Fitting a minibinder to a pyridoxamine 5'-phosphate oxidase domain protein

This site asks a binder to deal with charge, grease and exposed backbone all at once. On the target, a pyridoxamine 5'-phosphate oxidase N-terminal domain-containing protein, arginines lie beside tyrosines, aliphatic side chains and main-chain groups available for hydrogen bonding. Every structure and binding effect described here comes from prediction, so each is a plausible estimate and none is a measurement.

The target sequence is MATYPVNPRDPDPAYLDFWRERHLCTLTTLRPDGTPHVVPVGVTYDPEAGLARVITNKSSTKVANVLAAAGPEGARAAVCQVDGRRWATLEGRACVRTEPARIAEAERRYAERYTREPSPNPSRVVIEIELTSAMGRG

The 72-residue starting binder is SKFNFDFDLENLTEEEFLKVADEVENIILEDFDGENLEELKAFIRELLKKNPGEKSREMLEYLLDFLEKSSS

The binder leads with its first helix. Its Asp22, Glu23, Glu25 and Glu30 form salt bridges with the target's Arg22 or Arg116, while its Leu29 reaches a hydrophobic patch. The following loop and the third helix add further contacts. Each variant is made from, and compared with, the best design so far, called the working design. Replacements always refer to binder residues.

Leu29Phe makes predicted binding weaker. The leucine rests against the target's Leu24, Gly42, Tyr110 and Tyr114, and its backbone hydrogen-bonds to that of Gly42. With phenylalanine there is no reliable placement of the binder, perhaps because the rigid ring needs too much room.

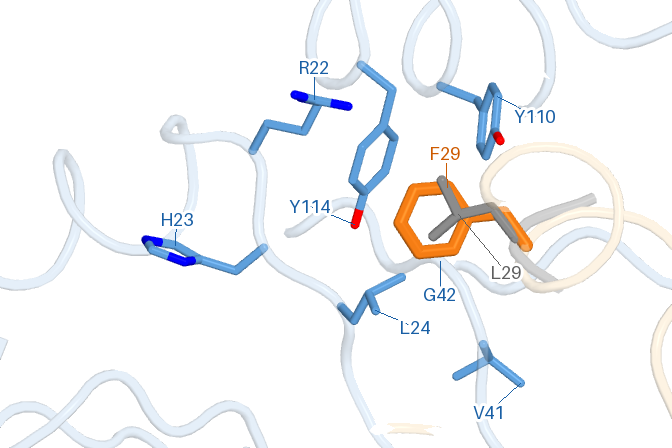
Leu29Phe near the target's Leu24, Gly42, Tyr110 and Tyr114, with the old side chain gray, the new one orange and target residues blue. Only one of the repeated predictions is pictured each time, with dashes for its possible hydrogen bonds; the text goes by what most predictions agree on, which may be fewer bonds.

Glu30Lys is predicted to diminish binding. The glutamate pairs with the target's Arg116, hydrogen-bonds to the Ser119 backbone and lies against Tyr110 and Pro118. The lysine variant has no dependable binding mode, plausibly because it brings positive charge among arginines.

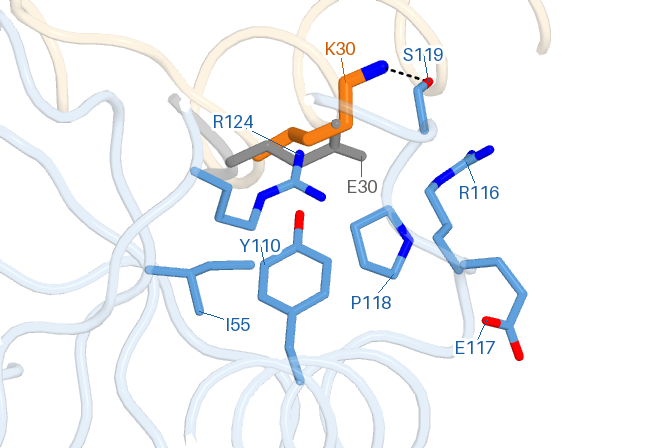
Glu30Lys among the target's Arg116, Pro118, Ser119 and Arg124.

With Leu29Ala + Phe66Leu, predicted binding is stronger, and both replacements enter the working design. Ala29 keeps the backbone bond to the target's Gly42 but packs only against Tyr110. Leu66, in the third helix, retains the target's Pro40 while giving up Leu24, Cys25 and Thr26. The binder's Tyr62 also leaves that leucine, and its terminal Ser72 gains a backbone hydrogen bond to the target's His37. Smaller side chains may let the binder seat better, though neither replacement can be credited alone.

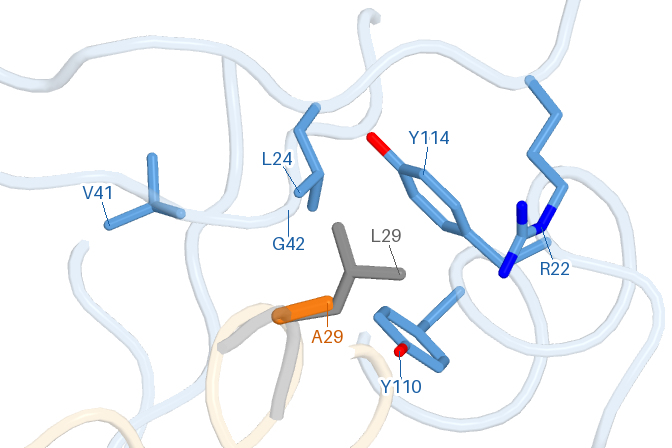
Leu29Ala beside the target's Leu24, Gly42 and Tyr110.

Glu30Asp gives weaker predicted binding. In the working design, Glu30 now pairs with the target's Arg124, lies against Ile55, Tyr110 and Pro118, and bonds backbone to backbone with Thr56. Aspartate forms salt bridges with both Arg116 and Arg124 and still bonds to Ser119, but loses that packing and the Thr56 bond. The binder's Ser72 also releases the target's His37. Reach evidently matters here as well as charge.

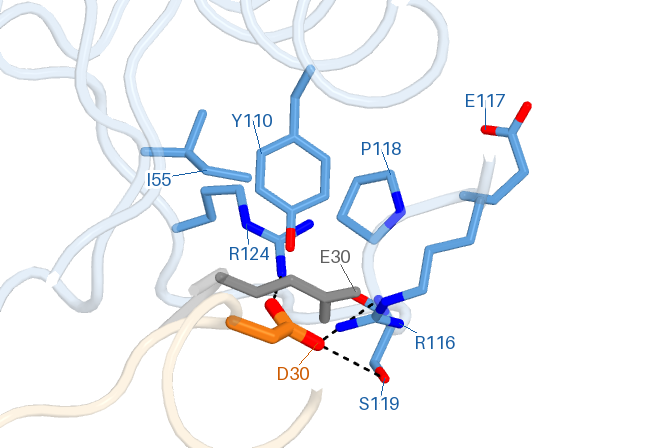
Glu30Asp with the target's Ile55, Tyr110, Arg116 and Arg124.

Asp22Ser + Leu66Phe is predicted to diminish binding greatly, leaving the complex unresolved. Asp22 has no persistent target contact at this stage, and Leu66 sits on the target's Pro40. The restored ring may no longer fit, but the starting design accommodates it, and the lost negative charge could also matter.

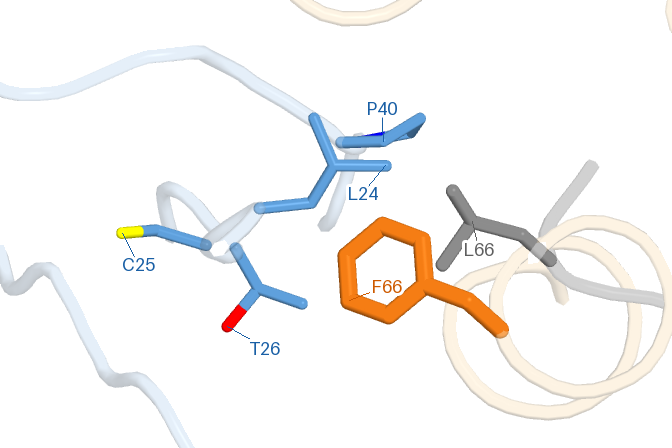
Leu66Phe facing the target's Leu24, Thr26 and Pro40.

For Ala29Ile, predicted binding is weaker. Isoleucine touches more of the target, covering Leu24, Val41, Gly42, Tyr110 and Tyr114, yet the backbone bond to Gly42 disappears. The binder's Tyr62 regains the target's Leu24, and Ser72 switches from the target's His37 to Arg31. The branched side chain probably holds the helix away from Gly42, at a cost that extra packing does not repay.

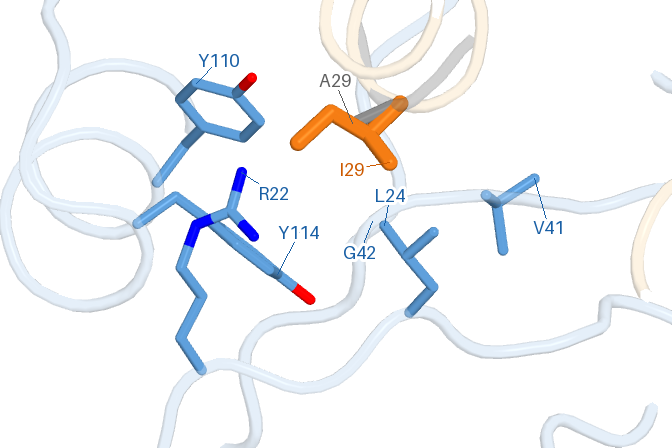
Ala29Ile against the target's Leu24, Val41, Gly42 and Tyr114.

Leu66Ile + Ser70Trp makes predicted binding much weaker. Leu66 rests on the target's Pro40, and Ser70 only grazes the strand from Val38 to Pro40. The variant cannot be placed with confidence. Either the new branching or the large indole could crowd that strand.

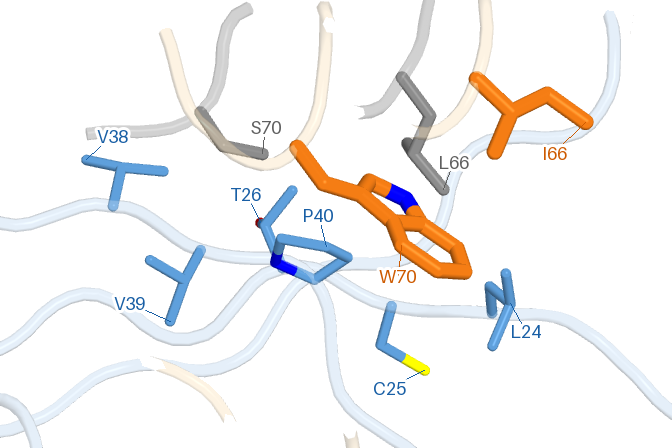
Ser70Trp and Leu66Ile laid onto the earlier design's pose, near the target's Val38, Val39 and Pro40.

Ser70Met on its own is predicted to diminish binding. The serine's faint contact with the same target strand gives way to an uncertain complex. A lightly touching residue need not mark an empty pocket, and this position may have little room for a longer chain.

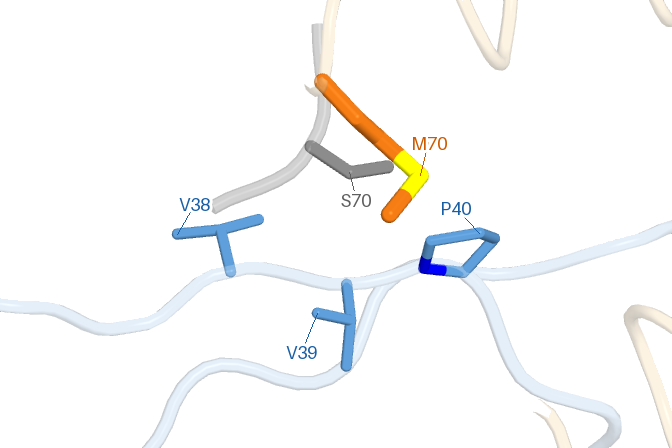
Ser70Met alongside the target's Val38, Val39 and Pro40.

Predicted binding is weaker with Glu25Gln. Glutamine preserves the contact with the target's Leu24 but loses the salt bridge to Arg22, and the binder's Ser72 again lets go of His37. The likely cost is an ion pair removed with nothing gained in exchange.

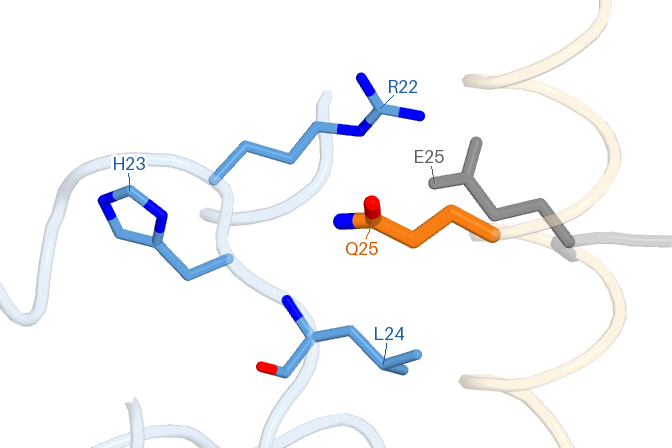
Glu25Gln next to the target's Arg22 and Leu24.

Glu25Arg + Leu67Phe is predicted to diminish binding sharply, and no convincing arrangement remains. The first replacement sets a positive charge where an acid meets the target's Arg22. The second enlarges a residue that only brushes the target's Pro40. Repulsion, crowding or both could be responsible.

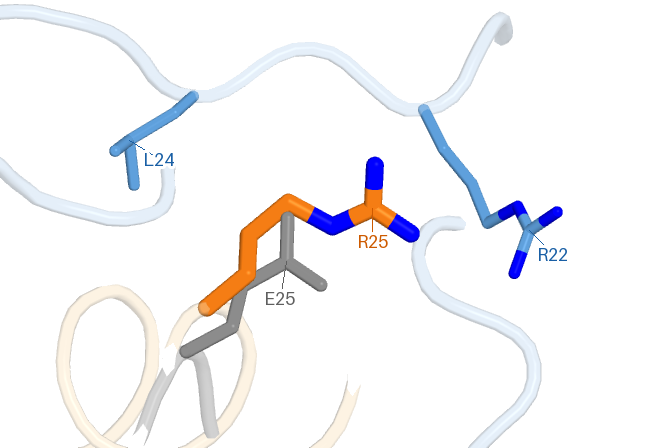
Glu25Arg near the target's Arg22 and Leu24.

Phe32Tyr + Ser72Asn leaves predicted binding about the same, and the working design stands. Tyr32 keeps the backbone bond to the target's Lys62 and the contact with Pro40, but loses Val39. Asn72 drops the bond to the target's His37 and just skims Arg31. Those two lost contacts appear dispensable.

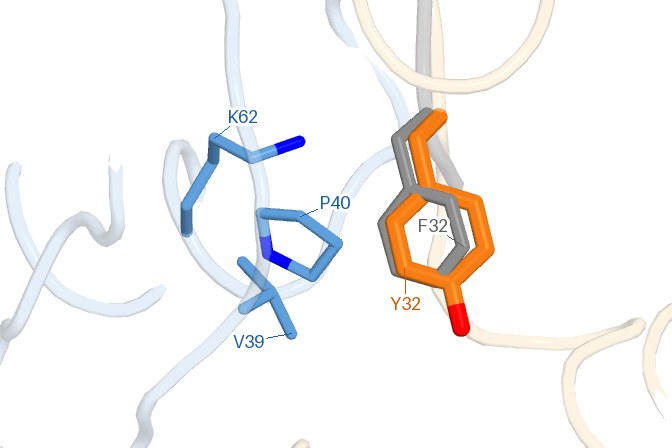
Phe32Tyr with the target's Val39, Pro40 and Lys62.

With Ala29Phe, predicted binding is far weaker. Alanine's backbone bond to the target's Gly42 and contact with Tyr110 give way to a poorly defined complex. Together with the earlier phenylalanine and isoleucine here, this suggests that bulk obstructs a close backbone approach.

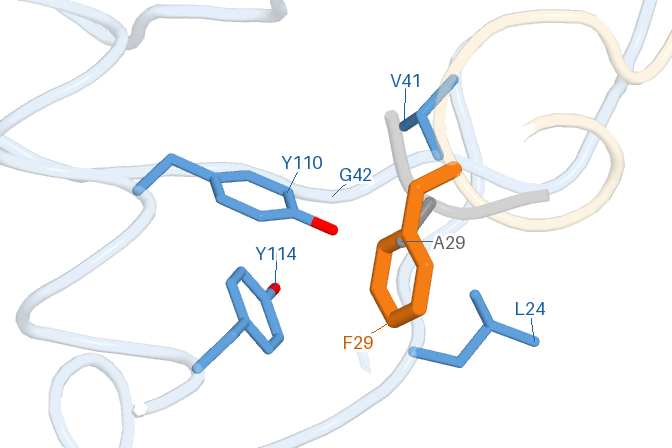
Ala29Phe near the target's Gly42, Tyr110 and Tyr114.

Asp31Gly is predicted to boost binding and is carried forward. The aspartate, just past the first helix, contacts the target's Asn57 and Asn121 and forms a salt bridge with Arg124. Glycine surrenders all of these and makes backbone hydrogen bonds to Thr56 and Lys62, while the binder's Glu30 gains packing on the target's Ser119. Glycine's flexibility and small size probably let the loop turn closer to the target.

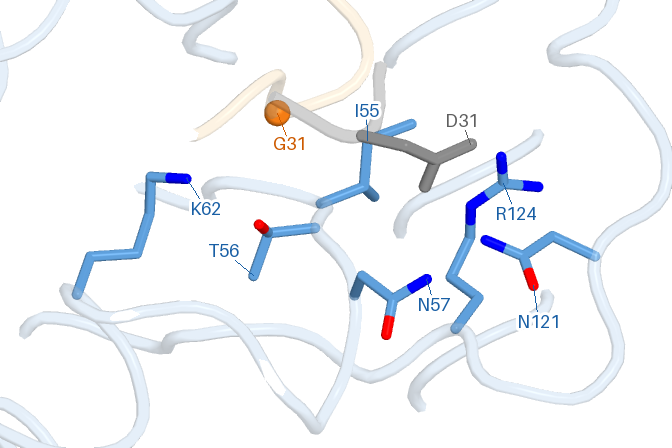
Asp31Gly among the target's Thr56, Asn57, Lys62 and Arg124.

Asn26Asp + Glu30Gly makes predicted binding much weaker, with no trustworthy docking. Asn26 lies against the target's Arg116, where an acid might seem welcome. Glycine, however, removes Glu30's salt bridge to Arg124, its side-chain bonding to Ser119 and its packing. That loss is the likelier cause, given the other results at position 30, though the pair is not separated.

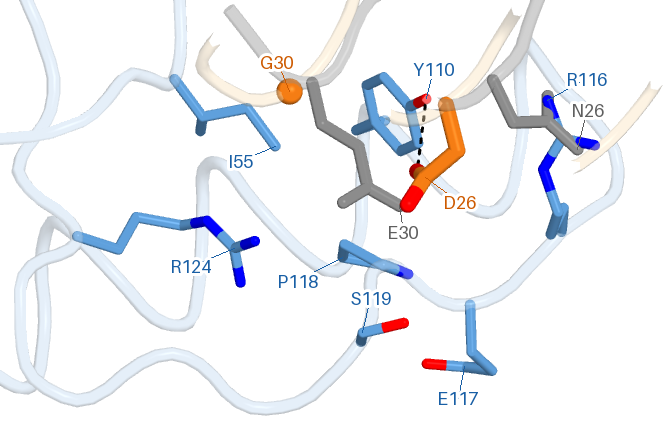
Glu30Gly and Asn26Asp near the target's Tyr110, Arg116, Ser119 and Arg124.

Ser71Gly is predicted to diminish binding substantially. This serine in the binder's tail lies against the target's His37 and Val38, bonding to the Val38 backbone through both its main chain and its hydroxyl. Glycine holds no lasting contact, and new packing of the binder's Ser70 on the target's Val39 and Pro40 does not compensate. The serine seems to fasten the tail to the strand.

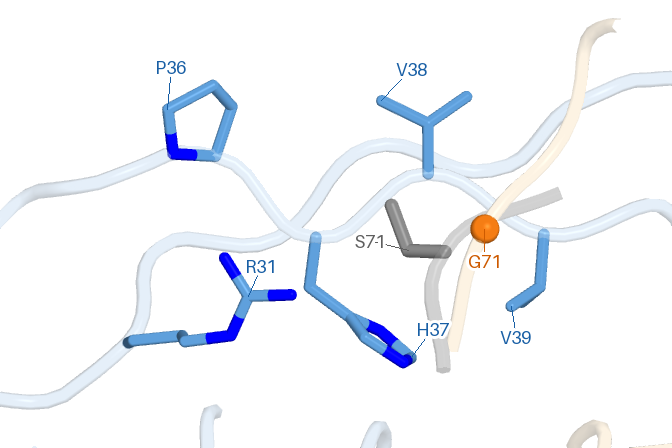
Ser71Gly beside the target's His37 and Val38.

For Glu25Phe + Asn26His, predicted binding is stronger, and both replacements are kept. Phe25 trades the salt bridge for packing against the target's Arg22, Leu24 and Tyr114. His26 retains the contact with Arg116, adds Tyr110 and Tyr114, and hydrogen-bonds to Tyr110. The binder's Glu30 also settles against the target's Ile55. Rings can lie along both tyrosines and arginines, which may explain the gain, although their separate shares are unknown.

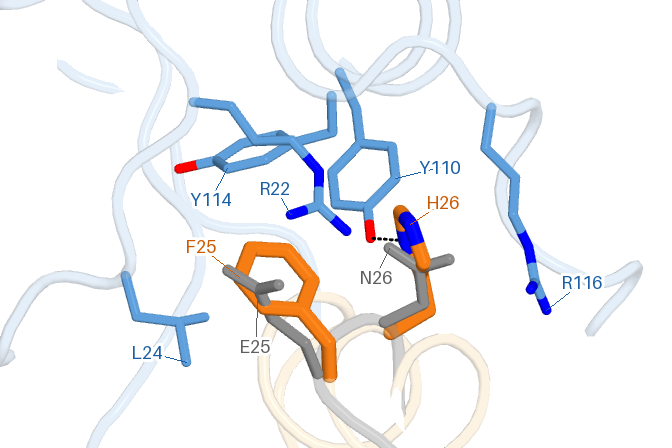
Glu25Phe and Asn26His with the target's Arg22, Leu24, Tyr110, Tyr114 and Arg116.

Phe25Asn + Phe32Met makes predicted binding far weaker, and the binder's position becomes uncertain. Asparagine offers neither a ring nor an acid to the target's Arg22 patch. Phe32 by now engages the target only through its backbone bond to Lys62, but its ring may support the loop. Either loss could contribute.

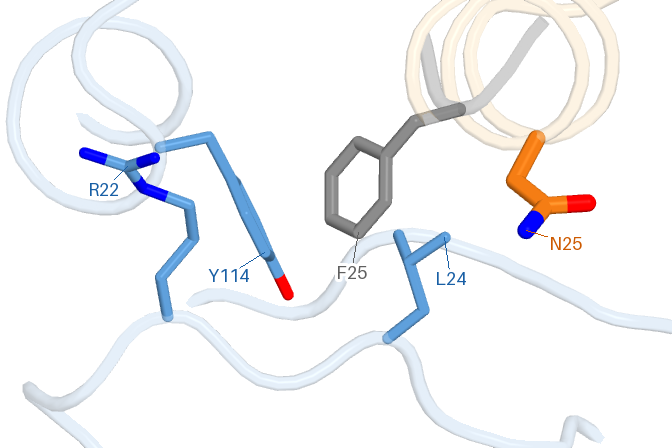
Phe25Asn facing the target's Arg22, Leu24 and Tyr114.

The best design overall carries Glu25Phe + Asn26His + Leu29Ala + Asp31Gly + Phe66Leu. Its interface is confidently modelled, and its predicted binding is far stronger than that of the starting binder.

Its sequence is SKFNFDFDLENLTEEEFLKVADEVFHIIAEGFDGENLEELKAFIRELLKKNPGEKSREMLEYLLDLLEKSSS

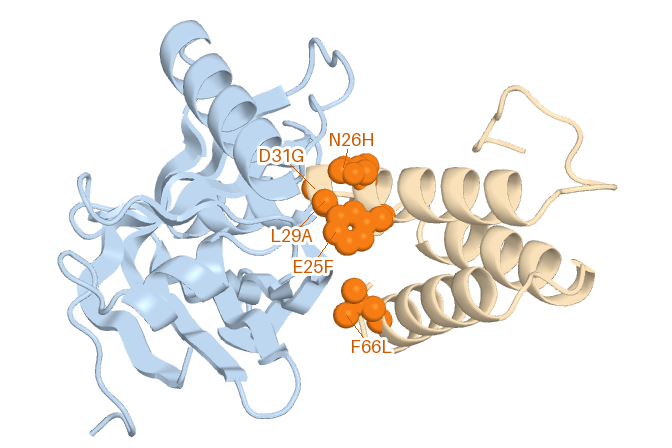
The whole final complex, with the target pale blue, the binder pale orange and side chains that differ from the start shown as orange spheres.

The predictions favor a binder that brings its backbone close to this target. They favor alanine at binder position 29, bonding to the target's Gly42, and glycine at 31, bonding to Thr56 and Lys62. Position 30 suits glutamate, which has the charge for the target's Arg124 and the length to pack on Tyr110 and Pro118. Phenylalanine at 25 and histidine at 26, taken together, cover the target's Leu24, tyrosines and nearby arginines, with acids at binder positions 22 and 23 supplying salt bridges. Leucine at 66 fits over the target's Pro40, serine at 71 holds the Val38 backbone, and position 32 accepts phenylalanine or tyrosine.

The predictions disfavor bulk at binder positions 29 and 70, a shorter or positive side chain at 30, a neutral amide at 25 and glycine at 71. On this surface, they tend to reward a close fit with intact backbone hydrogen bonds more than simply adding contacts.